Minibinder substitutions against a Chitinimonas antitoxin

The target was a putative toxin-antitoxin system antitoxin component of the TIGR02293 family from Chitinimonas, possibly a single domain of it.

Target sequence: MKVVNLGHAPAQAVDGVFQRLVNARTSPSTRIQQMRAGFPAQVLVEIPDVLKLQKGEVFKVIGLPPSTASKFIREQKLLDQSTSERVDRLADVFALASDTLGDADHAADWLGSDNFALGGERPIDLLDTALGAEQVRRILGSLRHGGVL

Starting binder, 63 residues: MTEEEIERLEEEFEELDEILERLKAWMIRKEGKMSPGIRKLDEALYDSLYDRYERVKALLEAA

Co-folded model of the target and the binder:
Amino acid sequence: MKVVNLGHAPAQAVDGVFQRLVNARTSPSTRIQQMRAGFPAQVLVEIPDVLKLQKGEVFKVIGLPPSTASKFIREQKLLDQSTSERVDRLADVFALASDTLGDADHAADWLGSDNFALGGERPIDLLDTALGAEQVRRILGSLRHGGVL
Amino acid sequence: MTEEEIERLEEEFEELDEILERLKAWMIRKEGKMSPGIRKLDEALYDSLYDRYERVKALLEAA
């Protein structure tokens, strides 16, 4: 027997917290307040899907042990400020990569691919430090302005 | 051109030569292992470096 789905899900389902961080670049003061309050641990579930990465890779970049991440997700906790800052950095770099490379899929592919200018490292693996993130931003700037290193 | 400028161009020429060789070896090593989009970025980088290499070479030959 076939049940007719009378449907009510909008085609564009409500974006998760991480996707909203990527899509909307709020003012610096708003971003600072959000990071101090802490992002919901639900972002830890969202990031692997958006970036096309394994959970372990994401947890390494944001500096969160897997057991701690699992606990925060299960208990619906807020991330601390330090972890939230790393999540925000990841969202910011991903948004920049998406803008530079044309879309989210190319950005995820690029972040997860071995990179010649990084000595064979992946851009995503450098995002665990501020200096590494700055280097990734520099490469994206070079690509935007004609690819000169 | 001053002697100092020539020396800087000679250093750049040697660096570009080495980078081009390393990037070429990289692209050969990665053949079939990277998406077409990533491959095109590596090719664009090679072309940009090669253009600079040829310009530096021309400047040194004119000096």
């Amino acid at each position: 027997m076939k049940v007719v789905n009378l449907g009510h899900a909008p085609a564009q389902a409500v974006d998760g917290v991480f996707q909203r961080l990527v899509n909307a670049r709020t003012s610096p003061s708003t971003r600072i307040q959000q990071m101090r309050a802490g992002f919901p641990a639900q972002v830890l579930v969202e990031i692997p899907d958006v970036l096309k990465l394994q959970k372990g890779e994401v947890f390494k970049v944001i500096g969160l042990p897997p057991s701690t991440a699992s606990k925060f997700i299960r208990e619906q906790k807020l991330l601390d400020q330090s972890t939230s800052e790393r999540v925000d950095r990841l969202a910011d770099v991903f948004a920049l990569a998406s803008d530079t490379l044309g879309d989210a899929d190319h950005a995820a592919d690029w972040l997860g691919s071995d990179n010649f200018a990084l000595g064979g490292e992946r851009p995503i693996d450098l995002l665990d430090t501020a200096l590494g993130a700055e280097q990734v931003r520099r490469i994206l700037g070079s690509l935007r302005h004609g690819g000169v290193l | 051109m001053t002697e100092e400028e020539i020396e800087r161009l000679e250093e750049e020429f040697e660096e570009l030569d080495e980078i081009l060789e390393r990037l070429k070896a990289w692209m050969i090593r990665k053949e079939g292992k990277m998406s077409p989009g990533i491959r095109k970025l590596d090719e664009a980088l090679y072309d940009s470096l090669y253009d600079r290499y040829e310009r530096v070479k021309a400047l040194l030959e004119a000096a």

All structures and binding outcomes here were predicted by modelling, and none was measured.

Step 1. L23F/S35G changed two binder residues: Leu23 in helix 1, which lay against the target's Phe116, and Ser35 in the loop, which hydrogen-bonded to the target's Asp109. After these substitutions, the binder was predicted to bind far more loosely than its parent, the best design so far. No reliable complex emerged. Crowding by the new ring or loss of the serine hydroxyl could have been responsible.

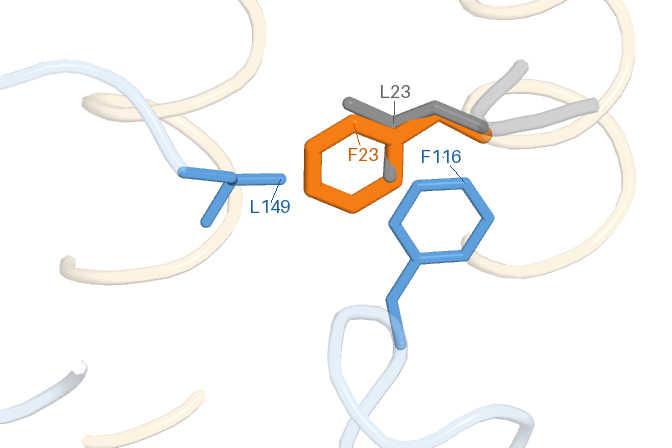
L23F near Phe116 and Leu149, with the old side chain gray, the new one orange and target residues blue. Only one of the repeated predictions is pictured each time, with dashes for its possible hydrogen bonds; a bond that most other predictions lack is treated as absent in the text.

Step 2. L41A shortened a helix 2 leucine that only grazed the target's Leu101, Trp110 and Leu143. As far as predicted binding went, it was strongly detrimental. The model could not place the binder with confidence. Such light contacts hardly explained the loss, though the leucine may have filled hydrophobic space or supported the binder's fold.

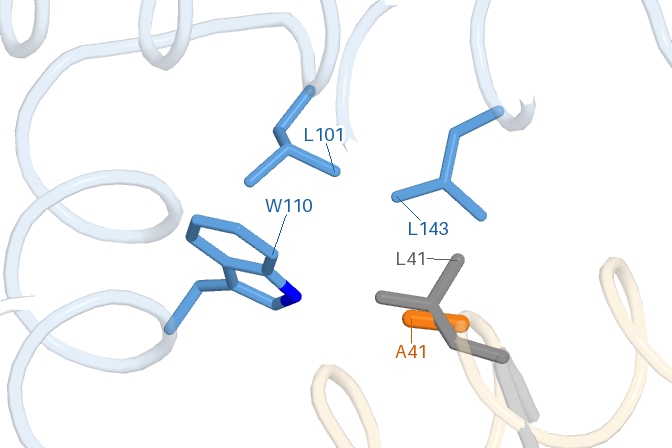
L41A with the target's Leu101, Trp110 and Leu143.

Step 3. W26Y replaced the helix 1 tryptophan that rested on the target's loop residues Asp114, Asn115, Phe116 and Gly120. Applied to this binder, it yielded a much looser predicted binder, with no dependable pose. Tyrosine's single ring probably could not cover the stretch of loop spanned by the indole.

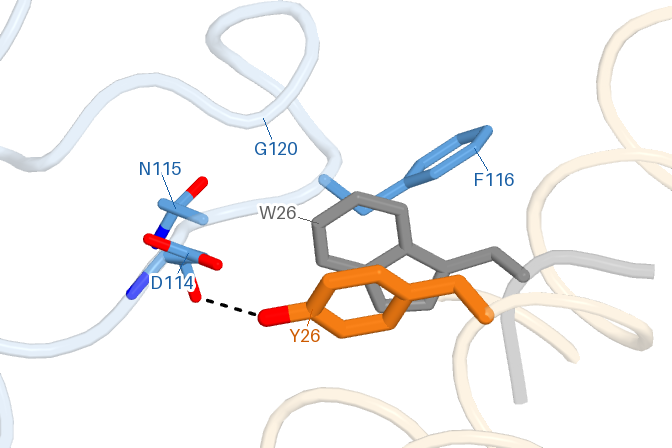
W26Y with the target's Asp114, Asn115, Phe116 and Gly120.

Step 4. K30R/L41A changed the helix 1 lysine that formed a salt bridge with the target's Asp114, along with the leucine near its Leu101, Trp110 and Leu143. The variant was expected to fall far short of the parent in binding. Its placement was uncertain. L41A had done as much alone, so arginine evidently offered no rescue.

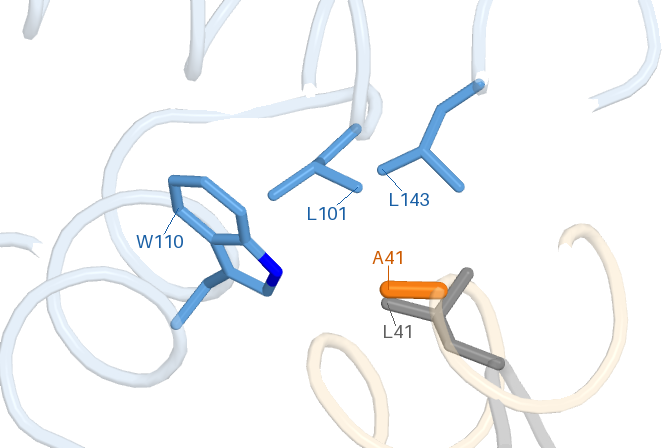
L41A beside the target's Leu101, Trp110 and Leu143.

Step 5. K30R by itself kept a positive charge on the binder residue paired with the target's Asp114. The computed result was weaker binding. Arg30 retained the salt bridge and also pressed against Asp114, so the contacts did not account for the decline. The broader guanidinium group may have fitted less comfortably than lysine's amine.

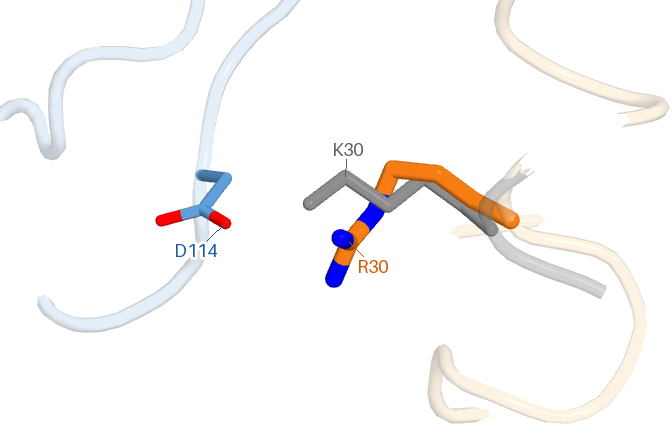
K30R with the target's Asp114.

Step 6. R22E/L45I reversed the charge of Arg22 in helix 1, which leaned on the target's Phe116, and altered Leu45 in helix 2, which just brushed the same ring. The predicted binding verdict was steady, and the parent was kept. Glu22 still met Phe116, Ile45 reached the target's Leu143 and Val148, and the binder's Leu41 settled against Leu143. The contact at position 22 may have depended more on side-chain carbons than on charge.

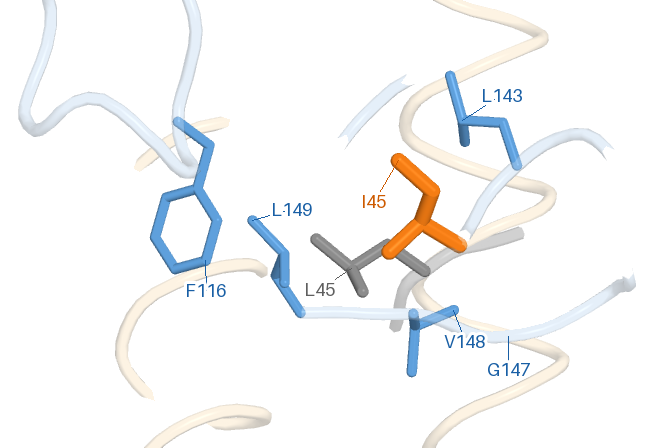
L45I with the target's Phe116, Leu143 and Val148.

Step 7. I19M/L23E replaced two helix 1 residues that both bore on the target's Phe116. After the pair, the binder was predicted to bind much more loosely. No trustworthy pose was found. Burying a carboxylate against an aromatic ring was a plausible cause, although methionine's share could not be separated.

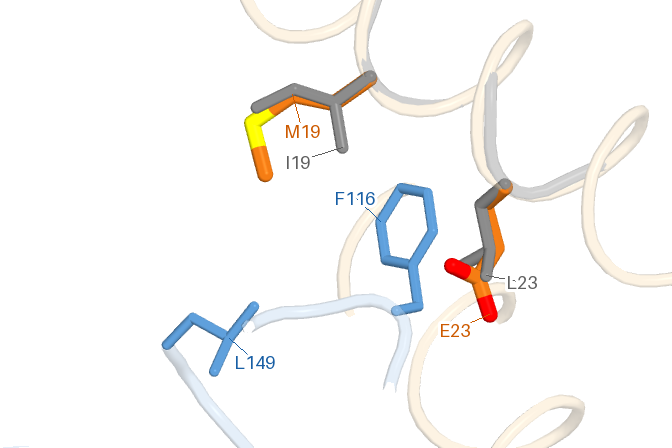
I19M/L23E laid onto the earlier design's pose, near the target's Phe116 and Leu149.

Step 8. L45I alone moved the branch point of the binder leucine at the edge of the target's Phe116. For predicted binding, it was about neutral, and it was not carried forward. Ile45 lay against the target's Leu143 instead, apparently trading one hydrophobic contact for another of similar worth.

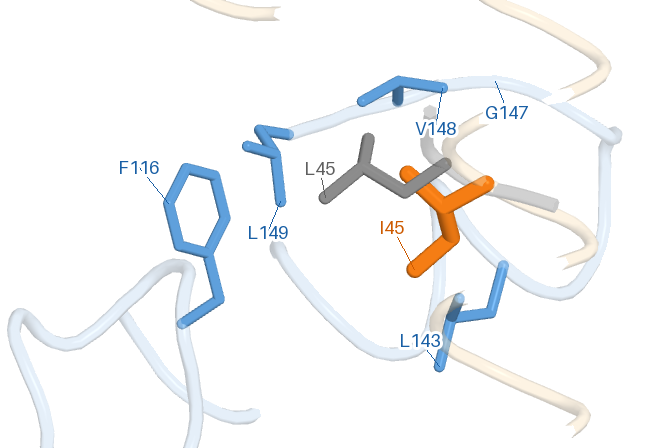
L45I among the target's Phe116, Leu143 and Val148.

Step 9. W26H put an imidazole where the binder's indole had covered the target's Asp114, Asn115, Phe116 and Gly120. It yielded a far looser binder in the model, without a credible docked position. Histidine, smaller and more polar, presumably offered the loop too little surface.

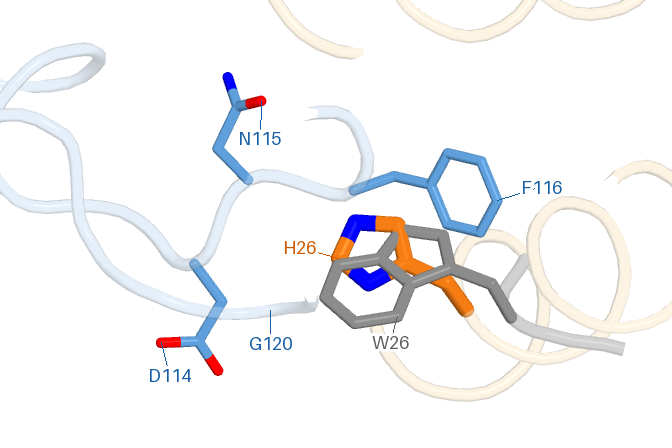
W26H with the target's Asp114, Asn115, Phe116 and Gly120.

Step 10. M34E/I38T changed the binder's loop residue Met34, in faint contact with the target's Ser113 and Asp114, and Ile38 in helix 2, seated on its Asp109, Trp110 and Ser113. Given both, the variant was expected to fall well short of the parent in binding. Glu34 held no lasting contact, and Thr38 only skimmed the target's His106 and Ser113. Lost hydrophobic packing and repulsion between Glu34 and Asp114 could each have contributed.

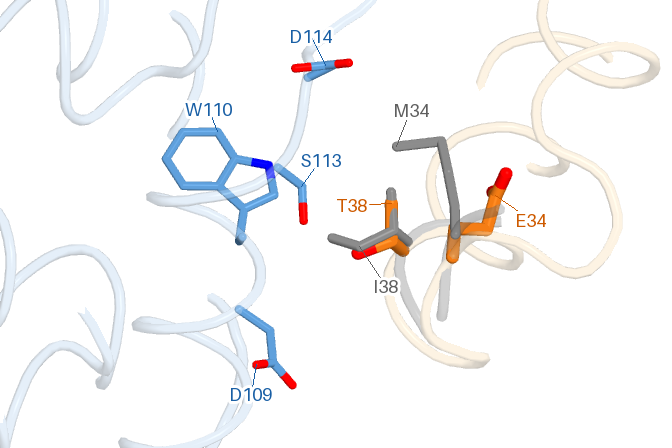
M34E/I38T with the target's Asp109, Trp110, Ser113 and Asp114.

Step 11. L23W/W26M moved tryptophan one turn along helix 1, replacing the leucine on the target's Phe116 and the indole on the surrounding loop. Much weaker binding was computed, and the binder had no well-defined position. The relocated ring may have been too bulky, or flexible methionine a poor stand-in for a flat one.

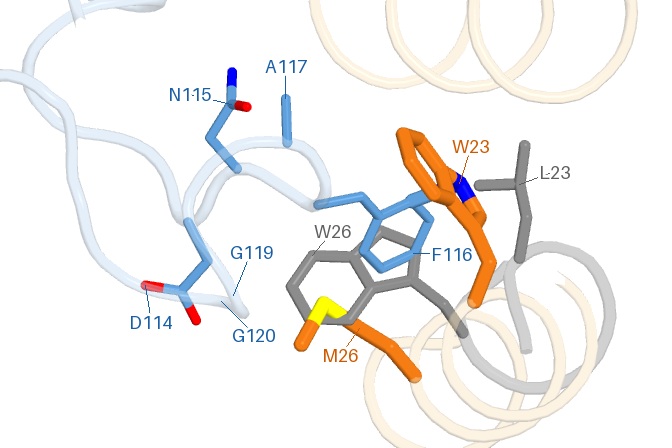
L23W/W26M along the target's loop from Asp114 to Gly120.

Step 12. W26T/I38F altered the binder's tryptophan on the target's Asp114 to Gly120 loop and its isoleucine on Asp109, Trp110 and Ser113. The predicted verdict on binding was greatly worsened. The complex could not be modelled reliably. Losing the indole may have sufficed, judging from steps 3 and 9, which left the effect of Phe38 unknown.

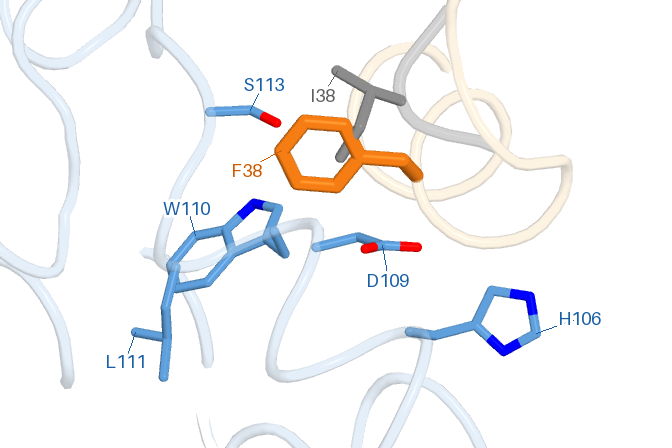
I38F near the target's Asp109, Trp110 and Ser113.

Step 13. I19T made a helix 1 residue touching the target's Phe116 smaller and more polar. After I19T, the binder was predicted to bind more tightly, and this variant became the parent. Thr19 still lay against Phe116, so the contacts gave no clear reason. Threonine may have kept enough packing while better suiting a partly exposed position.

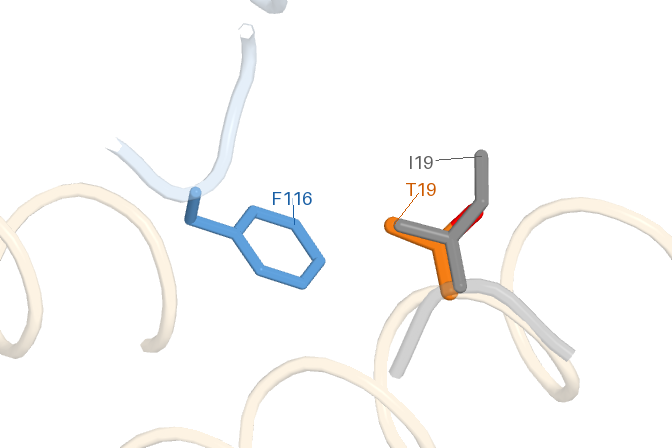
I19T with the target's Phe116.

Step 14. G37F/L49N changed two helix 2 residues, neither of which had any persistent contact with the target. As far as predicted binding went, the pair was beneficial, and both joined I19T in the new parent. Phe37 packed against the target's helical residues Leu101 and His106, while Asn49 stayed clear. The ring's added hydrophobic contact was the likelier explanation, but neither substitution was tested alone.

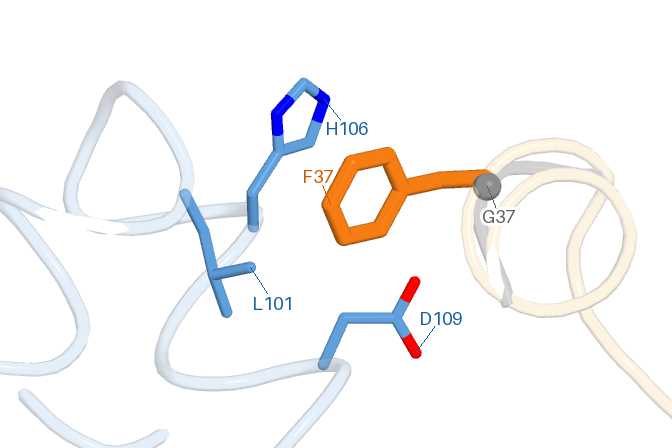
G37F with the target's Leu101, His106 and Asp109.

Step 15. W26L/F37W replaced the binder's indole on the target's Asp114 to Gly120 loop and enlarged the ring on its Leu101 and His106. Applied to the parent, the pair yielded a much looser predicted binder. No convincing pose remained. Leucine probably covered too little of the loop, so Trp37 could not be judged separately.

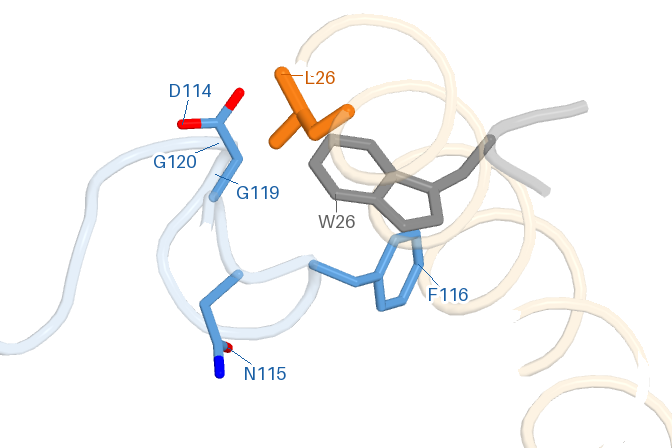
W26L laid onto the earlier design's pose, with the target's Asp114, Asn115, Phe116 and Gly120.

Step 16. I38Y placed a phenol where the binder's isoleucine met the target's Asp109, Trp110 and Ser113. The variant was expected to fall short of the parent in binding. Tyr38 kept Trp110 and Ser113, lost Asp109, and hydrogen-bonded to Asn115 and the Asp114 backbone. The binder's Leu41 and Asn49 also gained contact with the target's Leu101 and Val148, respectively. These additions apparently did not make up for isoleucine's compact fit.

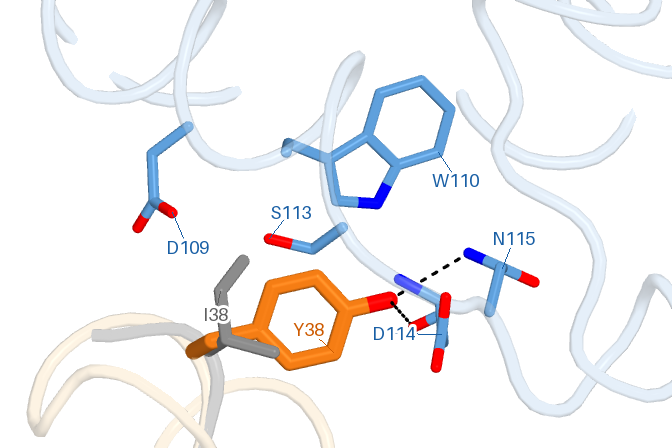
I38Y with the target's Asp109, Trp110, Ser113, Asp114 and Asn115.

Step 17. E14R reversed the charge of a helix 1 residue that made no regular contact with the target. Computed binding was essentially unaltered, and the parent stayed. Arg14 also remained away from the target, which probably explained the indifference. The binder's Asn49 picked up a contact with the target's Val148, to no evident benefit.

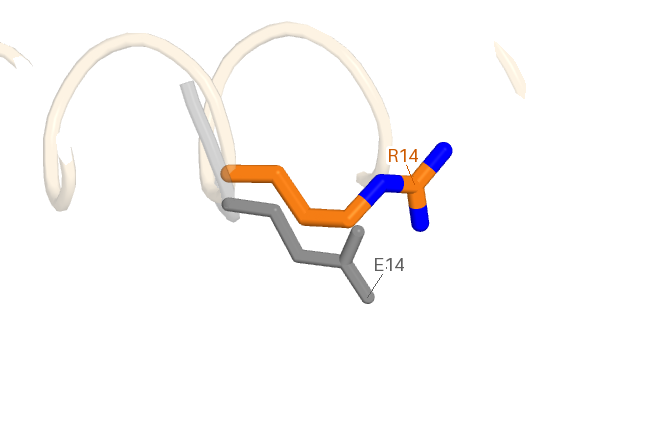
E14R, with no target residue close enough to be drawn.

Step 18. S35N/L45Q changed the binder's serine bonded to the target's Asp109 and its leucine at the fringe of Phe116. The predicted binding verdict was worsened. Asn35 kept the Asp109 hydrogen bond, while Gln45 bonded to the target's Gly147 backbone and lay against its Leu149. The binder's Leu41 and Arg52 gained contact with the target's Leu101 and Val148, respectively. The contacts did not explain the drop, though burying a polar amide or enlarging the loop residue may have carried a cost.

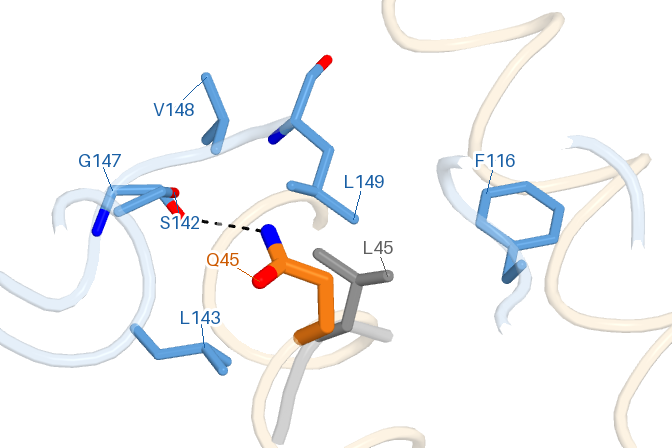
L45Q with the target's Phe116, Gly147, Val148 and Leu149.

Step 19. W26Y, now in the parent carrying I19T/G37F/L49N, again replaced the indole on the target's Asp114, Asn115, Phe116 and Gly120. After it, the binder was predicted to bind more loosely. This time a pose held, perhaps through the parent's additional support. Tyr26 touched Phe116 and hydrogen-bonded to the Asp114 backbone but lost Asn115 and Gly120, consistent with a ring too small for the site.

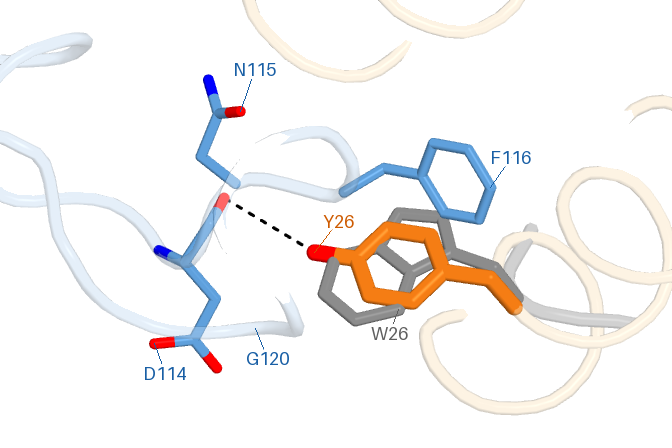
W26Y beside the target's Asp114, Asn115, Phe116 and Gly120.

The best design came from step 14 and carried I19T/G37F/L49N. It had a confidently modelled interface and was predicted to bind far better than the starting binder.

Final sequence: MTEEEIERLEEEFEELDETLERLKAWMIRKEGKMSPFIRKLDEALYDSNYDRYERVKALLEAA

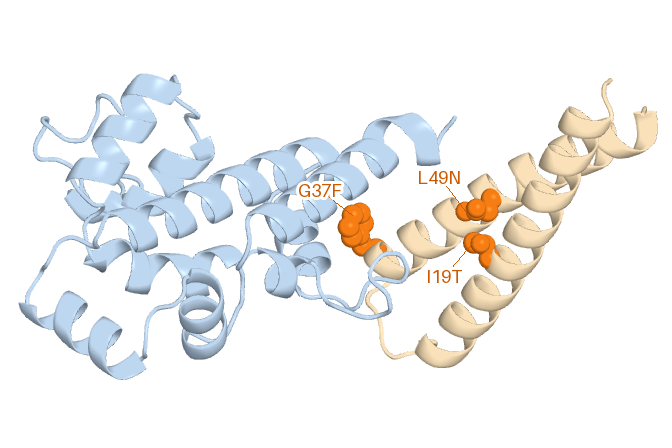
The whole final complex, with the target pale blue, the binder pale orange and side chains differing from the start as orange spheres.

On the target's Asp114 to Gly120 loop, the predictions favored the broad ring of the binder's Trp26, and every variant lacking it fared worse. Arg22 and Leu23 flanked the target's Phe116, with threonine preferred to isoleucine at nearby position 19. Variants with aromatic or acidic residues at position 23 did poorly, though always alongside another substitution. The target's Asp114 was better served by lysine than arginine at binder position 30, with Met34 packed beside it.

On the target's helical patch, the predictions favored compact, hydrophobic Ile38 against Asp109 and Trp110, and retained Ser35 as a small hydrogen-bond donor to Asp109. Phe37 against Leu101 and His106 was favored as part of a pair with Asn49. Leu41 was worth keeping despite its light contacts, whereas position 45 accepted either leucine or isoleucine. The predictions argued against shrinking Trp26 or Leu41 and against giving up close nonpolar packing for extra hydrogen bonds.